Researcher: This site presents hydrophobic side chains on strands and loops, mixed with polar groups that need partners if buried. How does a helical minibinder satisfy both? The target is an SRPBCC domain-containing protein from Gammaproteobacteria.

Its sequence is MLKRYLVDEVTDTRASRKQAFKLFADAENWSSWCSVVRHARLLNGGWRPGALLLFVADLPRLPPAPVVVKVLEYKENERITWGLQLPFARVIHRFTFIDDEQGGCRVHQEEWSEGLMTLLTWPAGKLIHRFDTRFAAEYAAMF

The starting binder is MYEELDRLLREARELAERSGGNPMVEALARQVERLHEIVQYLNLDSPEDREIYRGYVTLARGYVAAARAALARQ

Predicted complex (target, then binder):
Amino acid sequence: MLKRYLVDEVTDTRASRKQAFKLFADAENWSSWCSVVRHARLLNGGWRPGALLLFVADLPRLPPAPVVVKVLEYKENERITWGLQLPFARVIHRFTFIDDEQGGCRVHQEEWSEGLMTLLTWPAGKLIHRFDTRFAAEYAAMF
Amino acid sequence: MYEELDRLLREARELAERSGGNPMVEALARQVERLHEIVQYLNLDSPEDREIYRGYVTLARGYVAAARAALARQ
């Protein structure tokens, strides 16, 4: 089973774990603070395993790109994981919210691909890293 | 107005059946099925959702074309 990490970053915030999670979980509000998200919403109800999350990526000099992912794990104030299924591969994205020793929150962002045709994700890897890094920086700036 | 993606799904399923279990053709047909499910949640009165739908039809056409090519090679 092939596995390739695309993003493995920690972002520090002054926000409590609950505050950090609450801002993150409000997907419809992402476009108000994140320059690389044109639109985001849950398509079939709220956060739960099996929910569908739509977001439209809006990287500079590229056409807007809609992405629909399936929520794989939702643990309130702790962790959100979603996946994008491709032929013979899938891309997994996980955010873990961790209390720090000072009343703030560390957000661990991981994104990786799995499967026999993991190389099909090669052309998107740089774009994924650019999107994820910008998202994390702008998210942290909200606190 | 999901008619084009319905047609593409029917074709993808026919190709998978004709392939006799070819794993590439089957995986491509499952992708068309996934796209068909997703578009049920779009509101085609919305211009934004119409654009998303058009992108998914284009992607599904690509998957069907790849399935045809894989079938022709077996």

Modeller: Binder helix 2 reaches from target Phe88 to Leu43, while helix 3 meets target His39, Arg41 and Pro66. All structures and binding effects here are computed predictions, not laboratory measurements. Each variant is compared with the template, the best design so far.

Researcher: After R34H+I52F+Y56G, does binding go down?

Modeller: In helix 3, Ile52 rests on target Leu54 and Pro66, and Tyr56 on target Val68, which Arg34 grazes from helix 2. Yes, predicted binding drops sharply, and no reliable pose emerges. Phenylalanine may crowd the strands, while glycine removes packing and may loosen the helix.

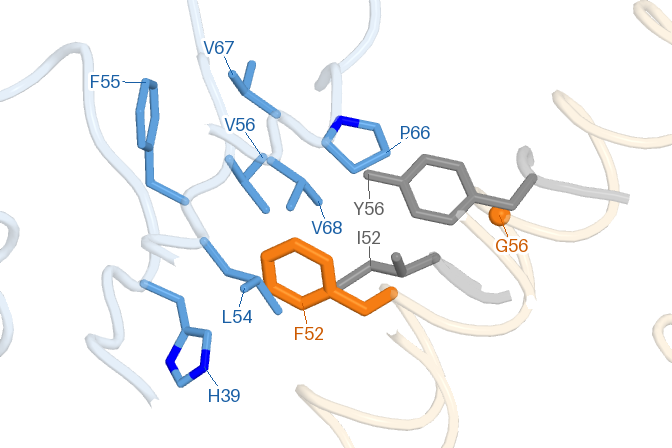
I52F+Y56G near target Leu54, Pro66 and Val68, with old side chains gray, new ones orange and target residues blue. Only one of the repeated predictions is pictured each time, with dashes for its possible hydrogen bonds; a bond that most other predictions lack is treated as absent in the text.

Researcher: What is L5F+G62L+Y63L likely to do?

Modeller: Leu5 in helix 1 and Gly62 in helix 3 make no lasting contact, and Tyr63 only brushes target Pro87. It is predicted to enhance binding, so this becomes the template. None of the new side chains engages the target, but binder Arg34 gains target Gln85 and binder Gln31 loses target Leu86. Replacing glycine might steady the helix, though no substitution is isolated.

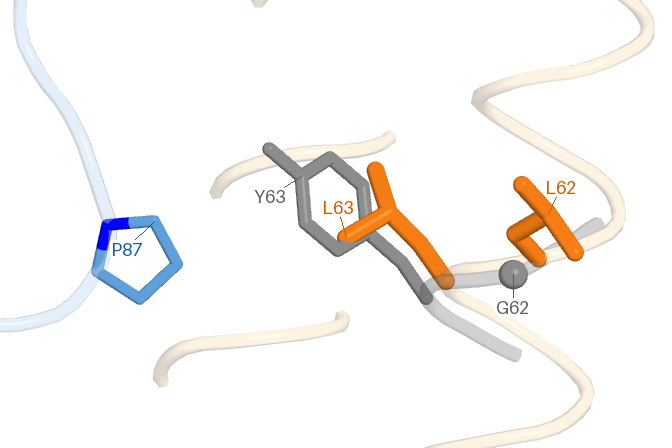
G62L+Y63L with target Pro87.

Researcher: Does M24W+Q31M+Y41L reduce the binder's hold?

Modeller: Along helix 2, Met24 touches target Phe88, Gln31 meets target Pro87 and hydrogen-bonds to the Gln85 backbone, and Tyr41 covers target Leu43, Asn44 and Leu52. Yes, the modelled hold is greatly reduced. Trp24 adds target Pro87 and Met117, but Met31 loses the hydrogen bond and Leu41 keeps only target Leu43. Those losses may outweigh the added packing.

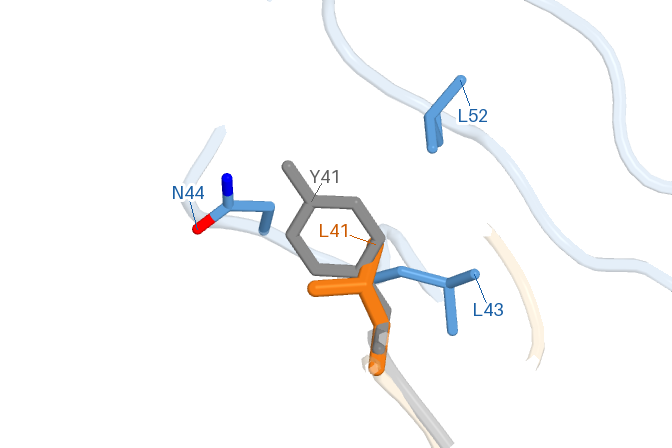
Y41L with target Leu43, Asn44 and Leu52.

Researcher: After E48N+I52V, does binding fall?

Modeller: In helix 3, Glu48 lies against target His39, and Ile52 against target Val56 and Pro66. No, predicted binding stays about level, and the template is kept. Asn48 still meets target His39, and Val52 meets target Leu54 and Pro66, so similar packing seems to suffice.

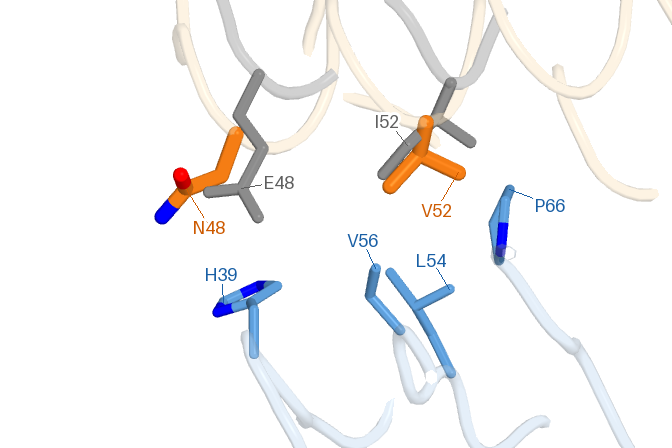
E48N+I52V with target His39, Leu54, Val56 and Pro66.

Researcher: What should P23E+A27V+R34T do?

Modeller: In helix 2, Pro23 skims target Phe88, Ala27 sits against it, and Arg34 leans on target Gln85. It is expected to diminish binding greatly. Glu23 and Val27 both contact target Phe88, but Thr34 loses touch. Two beta-branched residues may also destabilize the helix.

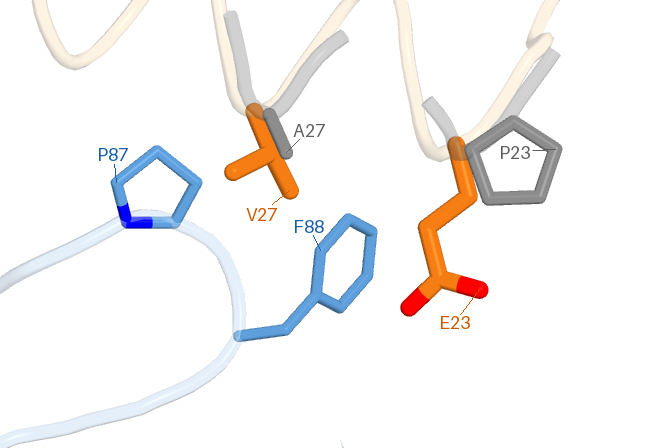
P23E+A27V with target Pro87 and Phe88.

Researcher: Does Q31F+Y41F+D49N weaken the hold?

Modeller: Gln31 bonds to the target backbone, Tyr41 covers the target's Leu43 patch, and Asp49 in helix 3 forms a salt bridge with target Arg41. Yes, the computed hold is far weaker, with no dependable pose. Each substitution removes a polar group or charge, and any could matter.

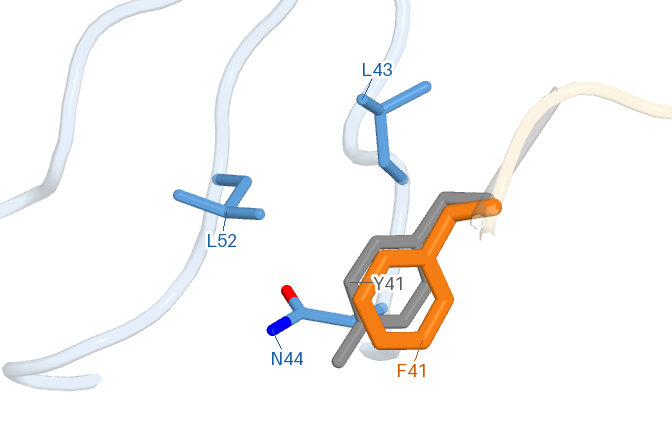
Y41F laid onto the template's pose, with target Leu43, Asn44 and Leu52.

Researcher: With Y2R+Q31W, does binding go down?

Modeller: Tyr2 in helix 1 has no stable contact, while Gln31 engages target Gln85 and Pro87. Yes, predicted binding falls steeply. Trp31 lies against target Leu86 and Pro87 without the backbone hydrogen bond, suggesting that bulk is a poor replacement for it.

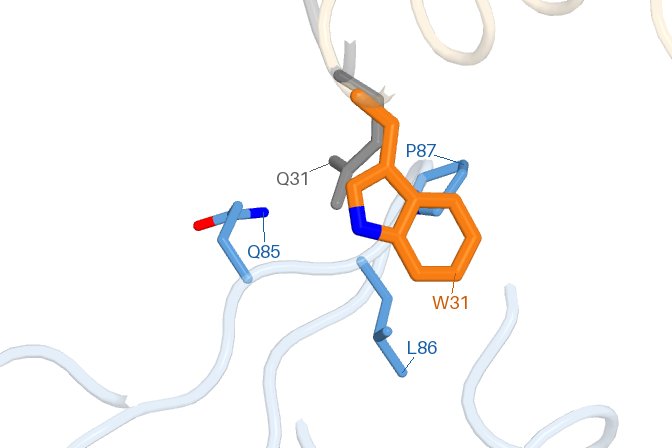
Q31W with target Gln85, Leu86 and Pro87.

Researcher: What is L59R likely to do?

Modeller: Leu59 in helix 3 makes no lasting target contact. The prediction is little change, so the template stays. Arg59 hydrogen-bonds to the backbone of target Pro66, a gain perhaps offset by the cost of ordering and desolvating a long, charged side chain.

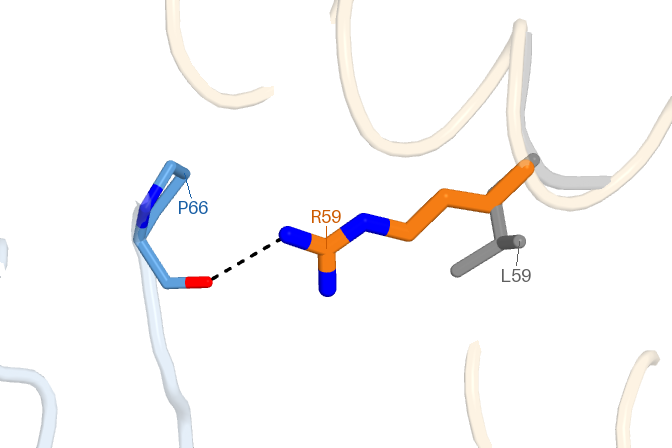
L59R with target Pro66.

Researcher: Does P23Y+Y41D loosen the hold?

Modeller: Pro23 grazes target Phe88, and Tyr41 spans target Leu43, Asn44 and Leu52. Yes, the modelled hold is much looser, and the binder cannot be placed reliably. A short, charged aspartate probably suits those leucines poorly, although Tyr23 may contribute.

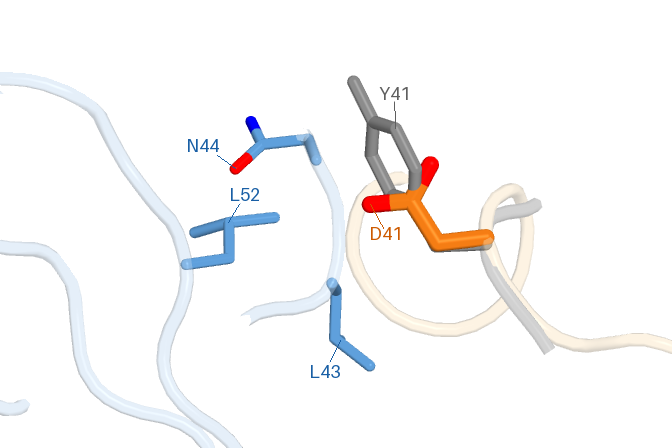
Y41D laid onto the template's pose, with target Leu43, Asn44 and Leu52.

Researcher: After G55V, does binding drop?

Modeller: Gly55 in helix 3 has no steady partner on the target. No, predicted binding rises greatly instead, and Val55 joins the template. It rests on target Pro66, while binder Ala27 gains target Pro87. Valine plausibly fills an empty space beside the proline ring, burying nonpolar surface.

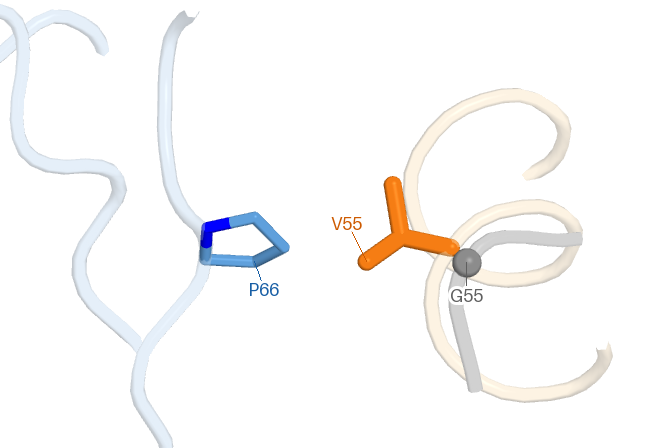
G55V with target Pro66.

Researcher: What is the likely effect of Q31M+R34I?

Modeller: Gln31 bonds to the target's Gln85 backbone and touches its Leu86 and Pro87, while Arg34 leans on that same Gln85. Binding is expected to diminish sharply. Met31 touches all three without the hydrogen bond, and Ile34 hardly reaches target Gln85. This stretch seems to prefer long, polar partners.

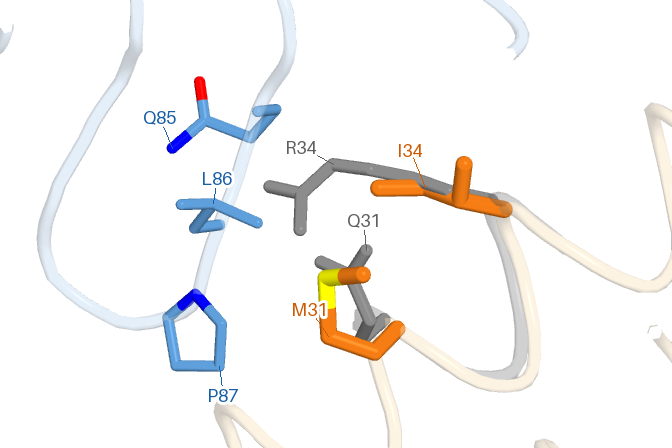
Q31M+R34I with target Gln85, Leu86 and Pro87.

Researcher: Does E48G reduce the hold?

Modeller: Glu48 sits against target His39. Yes, the predicted hold is reduced. Gly48 loses that contact, and binder Ile52 loses target Val56. Since asparagine is tolerated in E48N+I52V, packing or helix stability probably matters more here than charge.

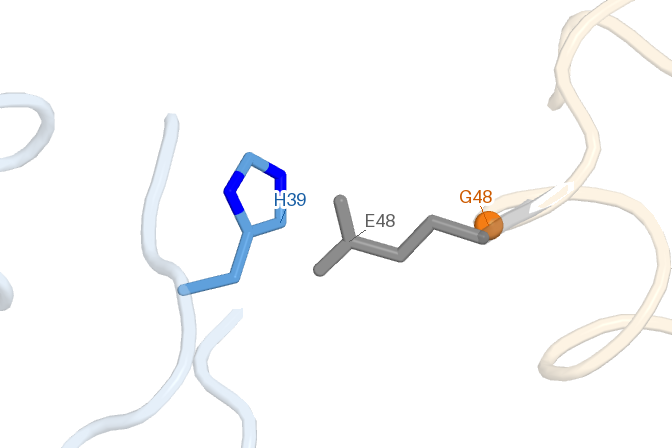
E48G with target His39.

Researcher: After Y41W+D49W, does binding decline?

Modeller: Tyr41 covers the target's Leu43 patch, and Asp49 pairs with target Arg41. Yes, computed binding declines severely, leaving no trustworthy pose. Tryptophan cannot form the salt bridge, and either large ring may fit badly.

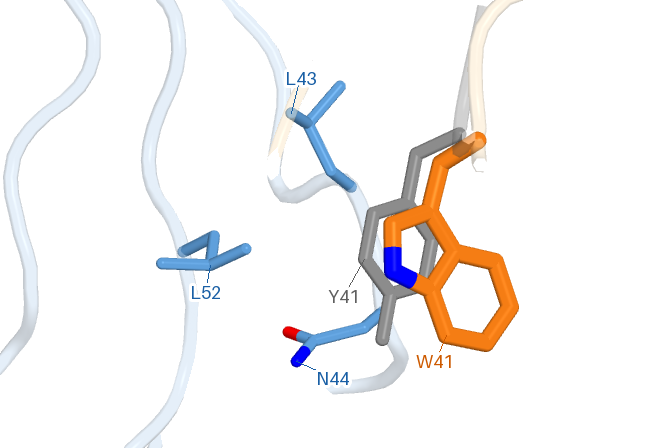
Y41W laid onto the template's pose, with target Leu43, Asn44 and Leu52.

Researcher: What is I52W likely to do?

Modeller: Ile52 nestles among target Leu54, Val56 and Pro66. It is predicted to diminish binding greatly, and no convincing pose remains. With valine tolerated and the phenylalanine variant also faring badly, the space appears too tight for an aromatic ring.

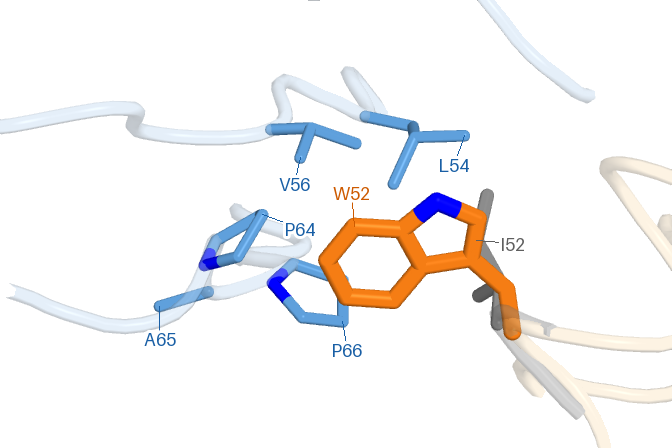
I52W with target Leu54, Val56 and Pro66.

Researcher: Does Y2R+L59R weaken the hold?

Modeller: Neither Tyr2 nor Leu59 contacts the target consistently. No, the modelled hold becomes firmer, and both substitutions enter the template. Arg59 again bonds to the target's Pro66 backbone, while Arg2 finds no partner. L59R alone makes little difference on the earlier template, so Arg2 or the presence of Val55 may matter. The contacts do not settle which.

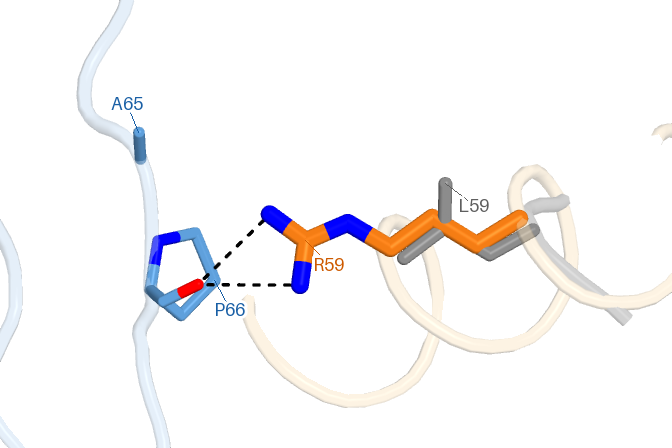
L59R with target Ala65 and Pro66.

Researcher: After Q31V+T58E+R59L, does binding go down?

Modeller: Gln31 and Arg59 bond to the target backbone at Gln85 and Pro66, while Thr58 in helix 3 has no stable contact. Yes, predicted binding goes far down. Val31 keeps only target Pro87, and neither Glu58 nor Leu59 engages. Losing both hydrogen bonds is a likely cause.

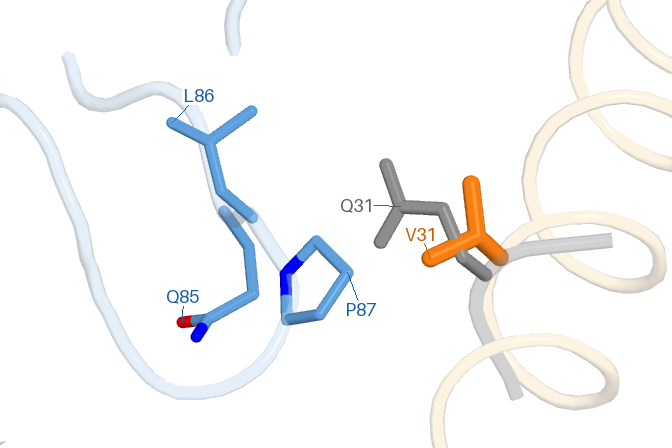
Q31V with target Gln85, Leu86 and Pro87.

Researcher: What should M24Y+Y41E+D49N do?

Modeller: Met24 touches target Phe88, Tyr41 the target's Leu43 patch, and Asp49 target Arg41. Binding is expected to diminish greatly, and the pose is uncertain. Placing a charge by the leucines while removing one from the salt bridge could explain it, though Tyr24 may share the blame.

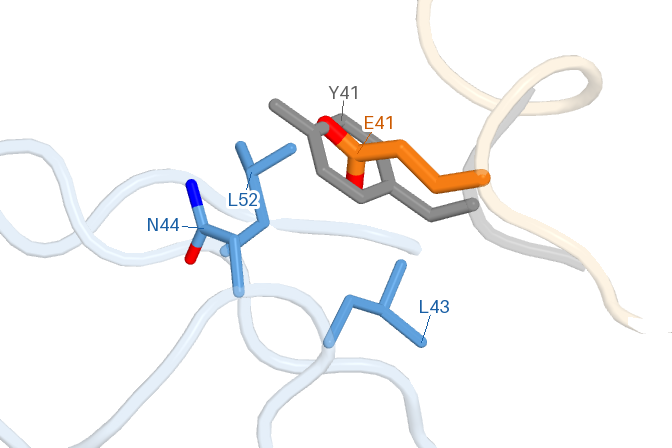
Y41E laid onto the template's pose, with target Leu43, Asn44 and Leu52.

Researcher: Which design is best overall?

Modeller: The one carrying Y2R+L5F+G55V+L59R+G62L+Y63L, which is predicted to bind far better than the start, with a confidently modelled interface.

Its sequence is MREEFDRLLREARELAERSGGNPMVEALARQVERLHEIVQYLNLDSPEDREIYRVYVTRARLLVAAARAALARQ

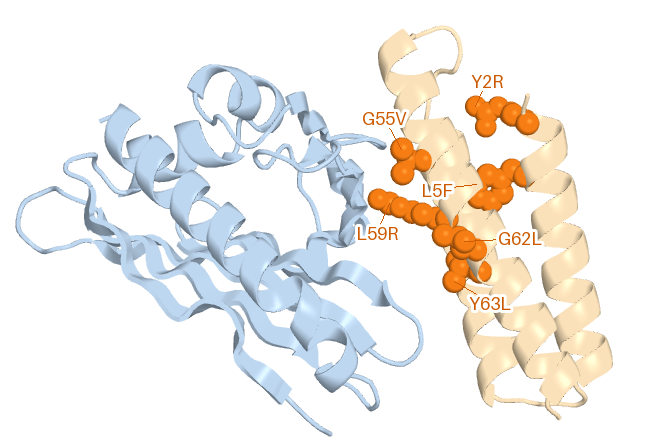
The final complex, with the target pale blue, the binder pale orange and side chains that differ from the start as orange spheres.

Researcher: What does this target want from a binder?

Modeller: The predictions favor compact hydrophobic side chains around target Pro66, namely binder Ile52 and Val55, the latter giving the clearest single gain. They also favor hydrogen bonds to the target's backbone, which in the final design run from binder Gln31, Tyr56 and Arg59 to target Gln85, Val68 and Pro66, respectively.

Around these, they favor keeping nonpolar Met24 and small Ala27 on target Phe88, long Arg34 on target Gln85, Ile38 on target Val68, aromatic Tyr41 on the target's leucine patch, and acidic Asp49 opposite target Arg41. These preferences are less certain, because Ile38 is never varied and the others change only in combinations.

The predictions argue against aromatic bulk at binder position 52 and glycine at 48. The combined variants also caution against hydrophobic replacements for Gln31, acidic replacements for Tyr41, and removing the charge of Asp49.